# Review of an antibody Fv designed against ORF45

The starting design was a 238-residue antibody Fv, modelled against ORF45 with loops from both its heavy and light chains on the target.

Target sequence: MEYRTKDGDVVDDICYRQYGRSDYALQVYELNPGLAEYGPRLPAGLIIQLPEISKPETPELPKISLFD

Starting design: VH: EVQLVESGPALVKPTQTLTLTCSFSGFSLSTSIIDISWIRQPPGKALEWLALIDLSDGSDYITYSSSLKTRLTISKDTSKSQVVLTMTNMDPVDTATYYCARIDHLLSPIAPGFDLWGRGTLVTVSS VL: QPVLTQPPSASGTPGQRVTISCSGSSSNVGGYPVSWYQQVPGTAPKLLIYGSSNRLSGVPDRFSGSKSATSASLAISGLQSEDEADYYCAALGSGGGSGHVFGGGTKLTVL

A model of the two together, with the target as the first chain:
Amino acid sequence: MEYRTKDGDVVDDICYRQYGRSDYALQVYELNPGLAEYGPRLPAGLIIQLPEISKPETPELPKISLFD
Amino acid sequence: EVQLVESGPALVKPTQTLTLTCSFSGFSLSTSIIDISWIRQPPGKALEWLALIDLSDGSDYITYSSSLKTRLTISKDTSKSQVVLTMTNMDPVDTATYYCARIDHLLSPIAPGFDLWGRGTLVTVSS
Amino acid sequence: QPVLTQPPSASGTPGQRVTISCSGSSSNVGGYPVSWYQQVPGTAPKLLIYGSSNRLSGVPDRFSGSKSATSASLAISGLQSEDEADYYCAALGSGGGSGHVFGGGTKLTVL
């Protein structure tokens, strides 16, 4: 699914808002080659792809982020 | 054929409002996210970005040049394949060629570039 | 409003390599990909390079782009007379509004 970024967006926070958890950040970077070159804070106006996720499991603790 | 065509008045008097229309054709809005921008160029001078609008159905994403924001309004009518720019309180320094230009986010993923330009329309602001 | 700085002119002879610089700041070139445009006098600009280094389909491979820190560069190898044009860099920038910012342009003369 496509997502239009807001100024100052961080991939972990996008994942948290979209999925209720932030550990899909790696998949976001894999779906969007070159996104990491923007650094931790994204500009407004980018179109990025978010993975389609089915959520059959329990809530999890954050495990991976760009800045761990 | 993929194209953008600018239309509007060639001559505007100082203080009047300029209305420009960008007519687009030859590309689908259902298979890619498309933005349209207005960019101007005074004679013999550099390019200046003015505004951008997302053509996606249901999107209200719009941005303006911070220095000109109070004078600019951009809108779309995708059923007519048109984007409209209005610029209030025109001054002779606003004399320029005005271009509409496209960002196709499928062609340049996460690295926006203006991949298609209209031929431009010259607007002269003079009494 | 942030201004990307380009040399106002550049020149070369056929067959030479020419580079055009685009100097910005961490709020534009340093943080965001750069695009490059060619404008032949009397015509609309055309996209050459996006994502700092990616050539648009149909652009000759003698055009190349690079970025380091807060500066970007367009290189033209094997210079040809038809390369005589104005060249502009652009990037996302302008803080909270996220606008596009163009450089001042470089007039390339082929001697």

All structures and binding effects described here were computed, and none was measured. Binder residues carry H: for the heavy chain or L: for the light chain and are numbered sequentially along each, not by an antibody scheme. Residues without a prefix belong to the target.

On the heavy side, H:D35 and H:D54 formed salt bridges with R4. H:Y61 lay against R4 and G45 and hydrogen-bonded to the G45 backbone, while H:I33 rested on E2 and I47. In CDR-H3, H:H105 met I47 and H:P112 met L46. H:I110 sat against N32, G34 and L35, with a hydrogen bond from its backbone to Y38. On the light side, L:Y32 and L:P33 touched Y38, and L:Y32 and L:L92 touched P43. Each mutant was compared with its parent, the best design at that point.

1. H:Y61H gave a far poorer predicted binder and was dropped. The CDR-H2 tyrosine had lain against R4 and bonded to the G45 backbone, whereas the histidine mutant could not be placed reliably on the target. A smaller, more polar ring may have been unable to cover the same surface or reach that backbone.

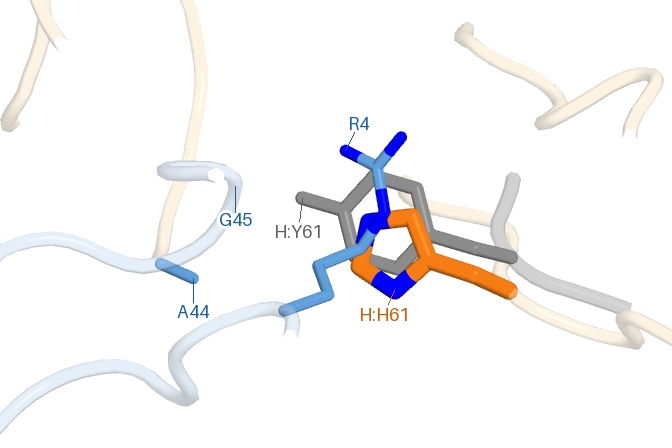
H:Y61H is shown near R4, A44 and G45, with the old side chain gray, the new one orange and the target residues blue. These views use one predicted model apiece and draw its polar contacts as dashes; some don't hold up in repeat predictions, and the text doesn't count them.

2. H:L107I came out ahead in the prediction and became the parent. Neither leucine nor isoleucine kept a lasting contact with the target at this CDR-H3 position, so the contacts did not explain the gain. Branching closer to the backbone may have influenced the shape of the loop.

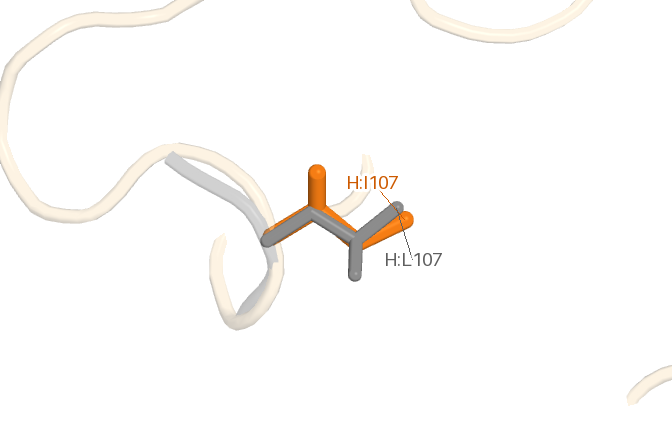
H:L107I is shown with no target residue close enough to be drawn.

3. H:Y61I with L:L92F decreased predicted affinity, and the parent stayed. H:I61 touched R4, as the tyrosine did in this parent, and L:F92 in CDR-L3 added L46 to the existing P43 contact. Elsewhere, H:P109 met I47 and formed a backbone hydrogen bond with it, L:S98 bonded to D7, and H:I33 lost E2. The added contacts did not make a better design, and neither mutation could be blamed alone.

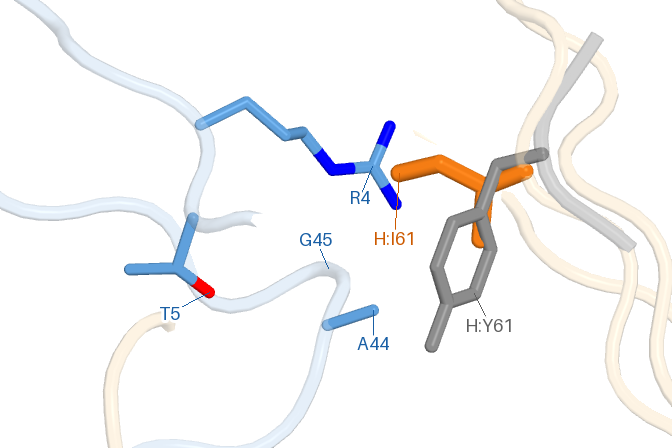
H:Y61I is shown near R4, T5, A44 and G45, with the old binder laid onto the new pose.

4. H:I110G with L:S94G was predicted to be severely damaging and was discarded. H:I110 had rested on G34 and L35 with its backbone bonded to Y38, while L:S94 in CDR-L3 had only grazed D7. The mutant had no dependable binding geometry. Glycine removes the side chain and loosens the backbone, which could have unsettled either loop.

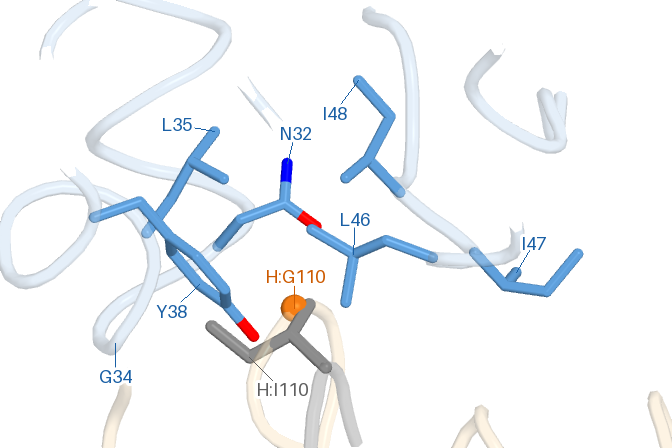
H:I110G is shown among target residues including N32, G34, L35 and Y38.

5. L:G31R with L:L92F increased predicted affinity, and both were carried forward. In CDR-L1, a glycine that had just brushed Y38 became an arginine hydrogen-bonded to the backbones of Y38 and R41. L:F92 kept P43 and extended to G45 and L46, while H:I110 gained I48 and L:S98 gained A44. Both larger side chains reached more of the target, so either could have contributed.

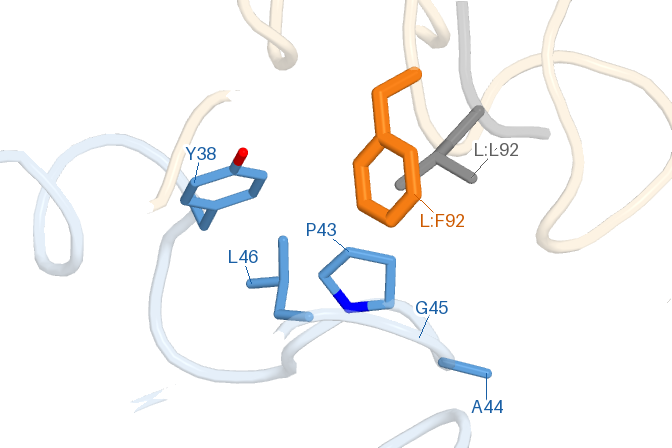
L:L92F is shown with Y38 and the stretch from P43 to L46.

6. H:P112I with L:R31I came out far behind in the prediction and was not kept. H:I112 retained only a faint contact with L46, where the proline had sat closely. L:I31 lay against Y38, but its side chain could not supply the arginine's hydrogen bonds. H:I110 traded N32 and I48 for G34, and L:F92 lost P43. Removing the rigid proline may have shifted CDR-H3, though its effect was not isolated.

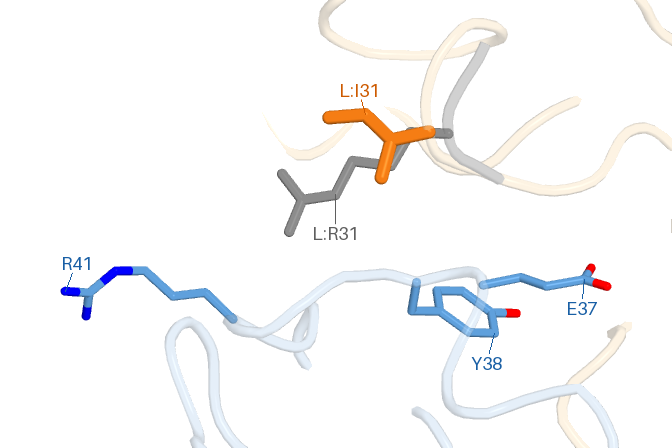
L:R31I is shown beside E37, Y38 and R41.

7. H:Y61V with L:S98H was expected to hurt binding greatly, so the parent remained. In that parent, H:Y61 touched R4 and G45 and bonded to the G45 backbone, and L:S98 in CDR-L3 touched A44. No trustworthy placement emerged for the mutant. Valine lacks tyrosine's reach and hydroxyl, which fitted the result for H:Y61H, but the light-chain histidine may have added to the loss.

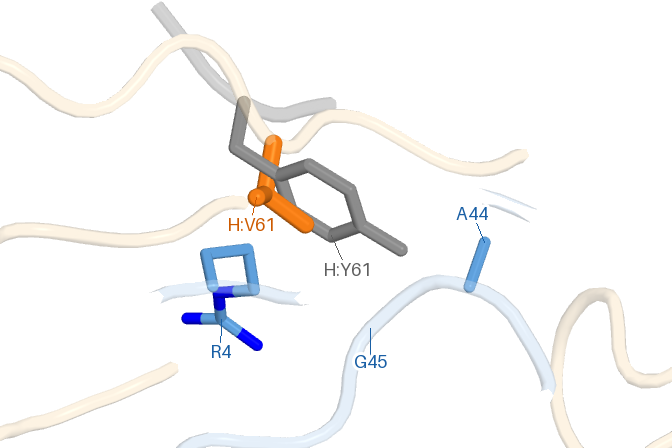
H:Y61V is shown near R4, A44 and G45, with the mutant laid onto the earlier design's pose.

8. L:R31Q was predicted to be tolerated, with about no change, and was not adopted. The hydrogen bonds to the Y38 and R41 backbones gave way to a glancing contact with Y38. Those bonds therefore seemed to contribute little, perhaps because water can satisfy the same groups.

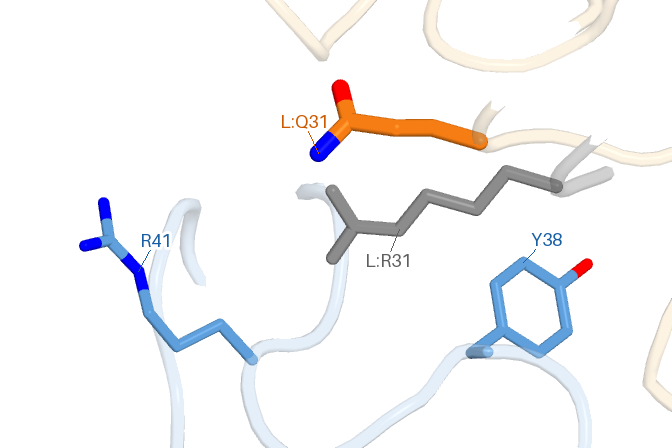
L:R31Q is shown beside Y38 and R41.

9. H:I110P sharply decreased predicted affinity and was dropped. The isoleucine had nestled among N32, L35, Y38 and I48, but proline held only L35 and the backbone hydrogen bond to Y38. That bond was evidently not enough. The site probably needed a projecting nonpolar side chain, and the proline ring may also have strained the loop.

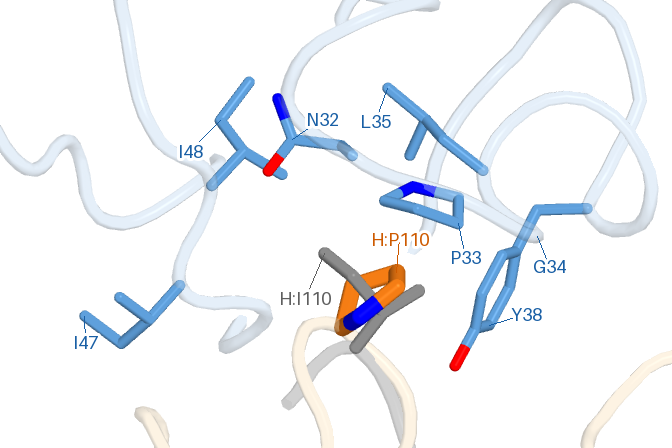
H:I110P is shown among target residues including N32, L35, Y38 and I48.

10. H:I110G, this time alone, gave a much poorer predicted binder and was also dropped. Without the side chain that had met N32, L35, Y38 and I48, the Fv found no reliable position on the target. Lost nonpolar contact and added flexibility were both plausible causes, and this mutation could have accounted for mutant 4 by itself.

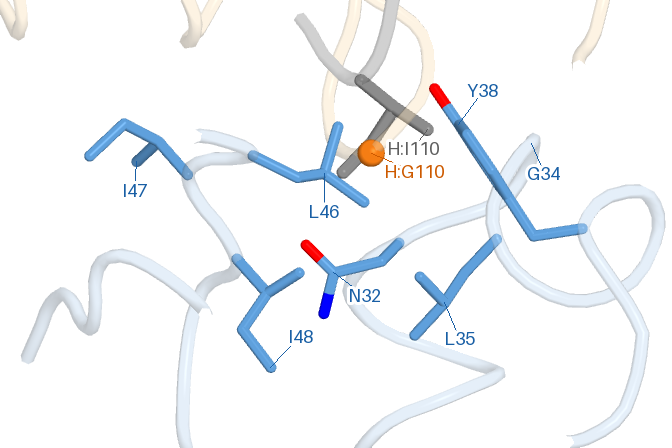
H:I110G is shown with nearby target residues including N32, L35, Y38 and I48.

11. L:G93L with L:S98T came out about level in the prediction, and the parent stayed. Neither L:G93 nor L:L93 engaged the target consistently, and L:T98 touched A44 as the serine had. These CDR-L3 positions appeared to have room for the extra bulk without profiting from it.

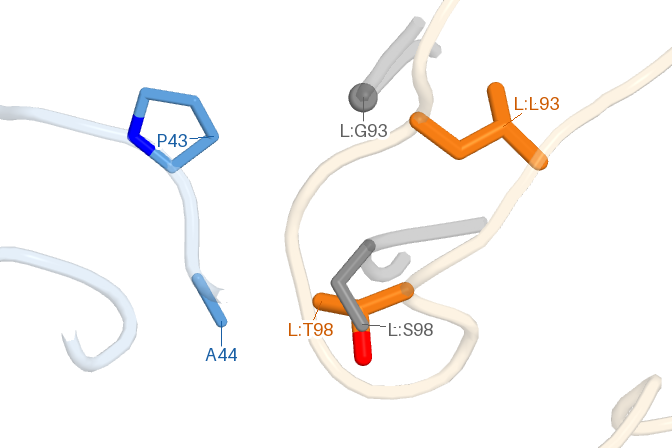
L:S98T and L:G93L are shown near P43 and A44.

12. L:R31K left predicted affinity essentially unchanged and was not retained. Lysine kept the positive charge but only skimmed E37, Y38 and R41, without the arginine's bonds to the backbone, and L:F92 lost P43. As with glutamine, the result suggested that arginine was not specifically required.

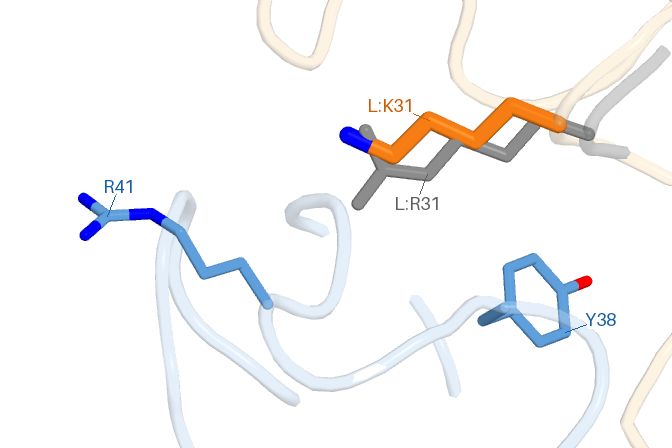
L:R31K is shown next to Y38 and R41.

13. H:H105P with L:P33G was predicted to be damaging and was set aside. H:P105 still met I47, but L:G33 in CDR-L1 gave up the proline's contact with Y38. H:I110 lost I48, while H:I33 gained contact with R4 and a backbone hydrogen bond to E2. Thinner coverage of Y38 was one possible cause, and altered backbone freedom in either loop was another.

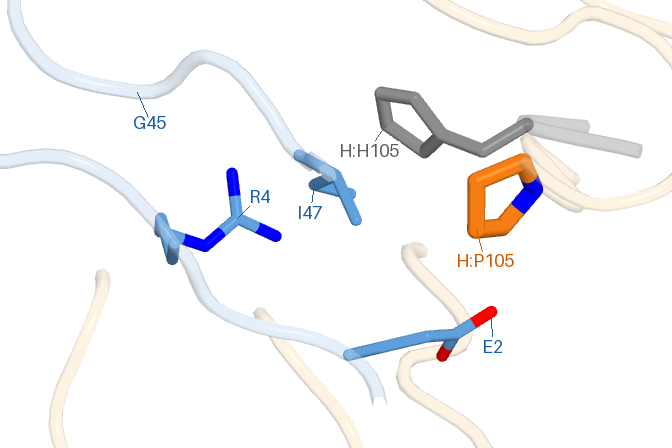
H:H105P is shown with E2, R4, G45 and I47.

14. H:H105Q with L:S98Y fell far behind the parent in the prediction and was discarded. Glutamine preserved the I47 contact, and tyrosine reached D7 as well as A44. H:I110, however, lost its close fit with Y38 and I48 and picked up G34. The pair may have shifted the Fv enough to disturb that sensitive site.

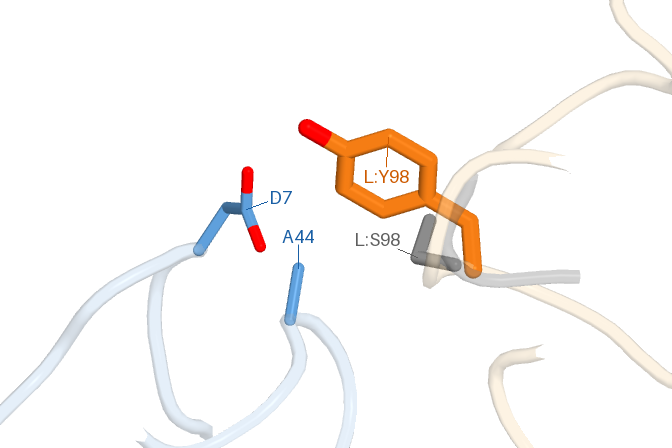
L:S98Y is shown beside D7 and A44.

15. H:I110V with L:V29S was predicted to be advantageous, and this mutant became the parent. H:V110 kept N32, L35 and the backbone hydrogen bond to Y38, but no longer lay against Y38 or I48. The CDR-L1 residue made no lasting target contact as valine or serine, and L:R31 lost its bond to R41. These contacts did not explain the gain or show which mutation produced it. They did suggest that a shorter branched side chain sufficed at H:110 and that reaching I48 was optional.

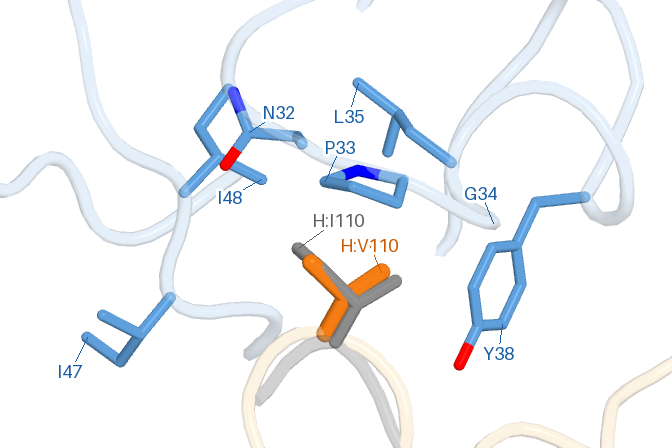
H:I110V is shown among target residues including N32, L35, Y38 and I48.

16. H:D35A was expected to hurt binding severely and was rejected. The CDR-H1 aspartate had formed a salt bridge with R4, and with alanine the complex could not be modelled with any certainty. R4 probably needed this charged partner, since H:D54 did not compensate for its removal.

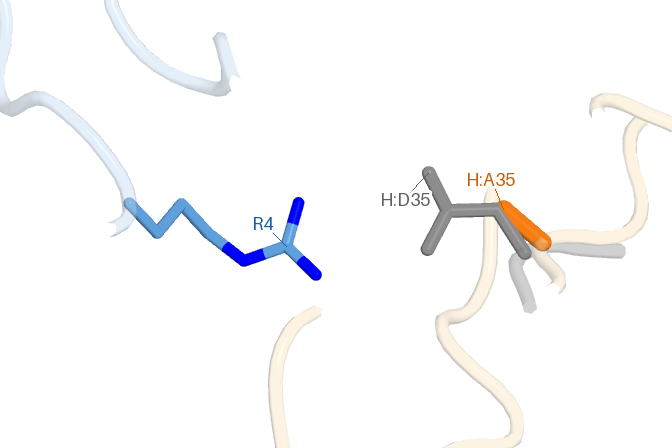
H:D35A is shown with R4.

17. L:F92L, a return to the starting residue, gave a better predicted binder and was carried forward. In the parent, phenylalanine had touched G45 and L46, whereas leucine touched P43 and L46. H:P112 regained L46, and H:D54 lost some close contact with R4 but retained its salt bridge. The smaller side chain may have let both chains settle around L46. In this background at least, the phenylalanine from mutant 5 was a liability.

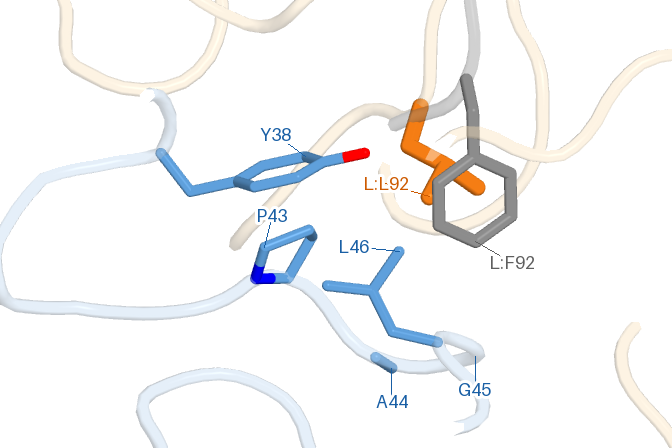
L:F92L is shown with Y38, P43, A44, G45 and L46.

18. H:H105F with H:A111M made no appreciable difference to predicted affinity, and the parent was kept. H:F105 added R4 to the I47 contact. H:M111 spread over G34, E37 and Y38, where alanine had scarcely reached Y38, and L:S98 gained a hydrogen bond to D7. The wider CDR-H3 footprint brought no net benefit, for reasons the contacts did not reveal.

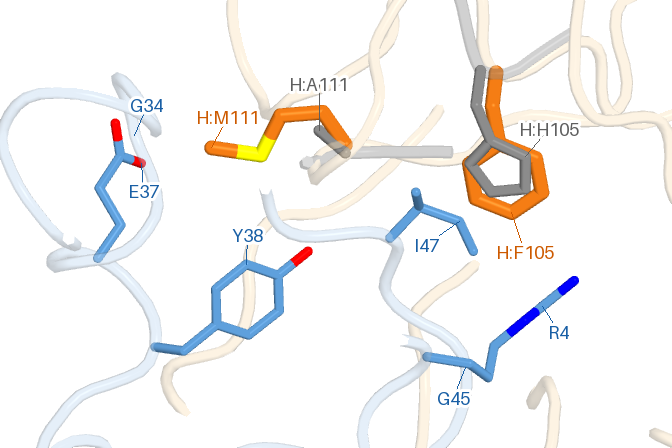
H:H105F and H:A111M are shown with R4, G34, E37, Y38, G45 and I47.

The best design overall was mutant 17, which differed from the start by H:L107I, H:I110V, L:V29S and L:G31R. It was a far better predicted binder than the starting design, and its interface was modelled with confidence.

Final design: VH: EVQLVESGPALVKPTQTLTLTCSFSGFSLSTSIIDISWIRQPPGKALEWLALIDLSDGSDYITYSSSLKTRLTISKDTSKSQVVLTMTNMDPVDTATYYCARIDHLISPVAPGFDLWGRGTLVTVSS VL: QPVLTQPPSASGTPGQRVTISCSGSSSNSGRYPVSWYQQVPGTAPKLLIYGSSNRLSGVPDRFSGSKSATSASLAISGLQSEDEADYYCAALGSGGGSGHVFGGGTKLTVL

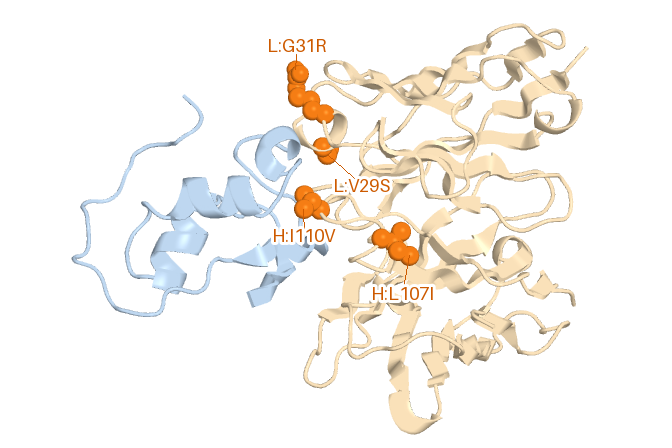
The whole final complex is shown with the target pale blue, the binder pale orange and the side chains that differ from the start as orange spheres.

Against this target, the predictions favored a charged anchor at R4 and a nonpolar one at N32 and L35. Around R4, that meant keeping the aspartates H:D35 and H:D54, although only the first was tested, and a tyrosine at H:61 to reach the G45 backbone. At H:110 it meant a branched aliphatic residue, valine or isoleucine, with its backbone bonded to Y38. Over P43 and L46, leucine was preferred to phenylalanine at L:92 in the only direct comparison. Isoleucine was preferred to leucine at H:107 despite making no steady contact.

The predictions disfavored removing the charge at H:35, shrinking H:Y61, and placing glycine or proline at H:110. They also supported keeping H:P112 on L46 and L:P33 on Y38, though that evidence came only from paired mutations. L:31 was more permissive, accepting arginine, lysine or glutamine about equally. Adding bulk to widen the interface was not a dependable route to better predicted binding.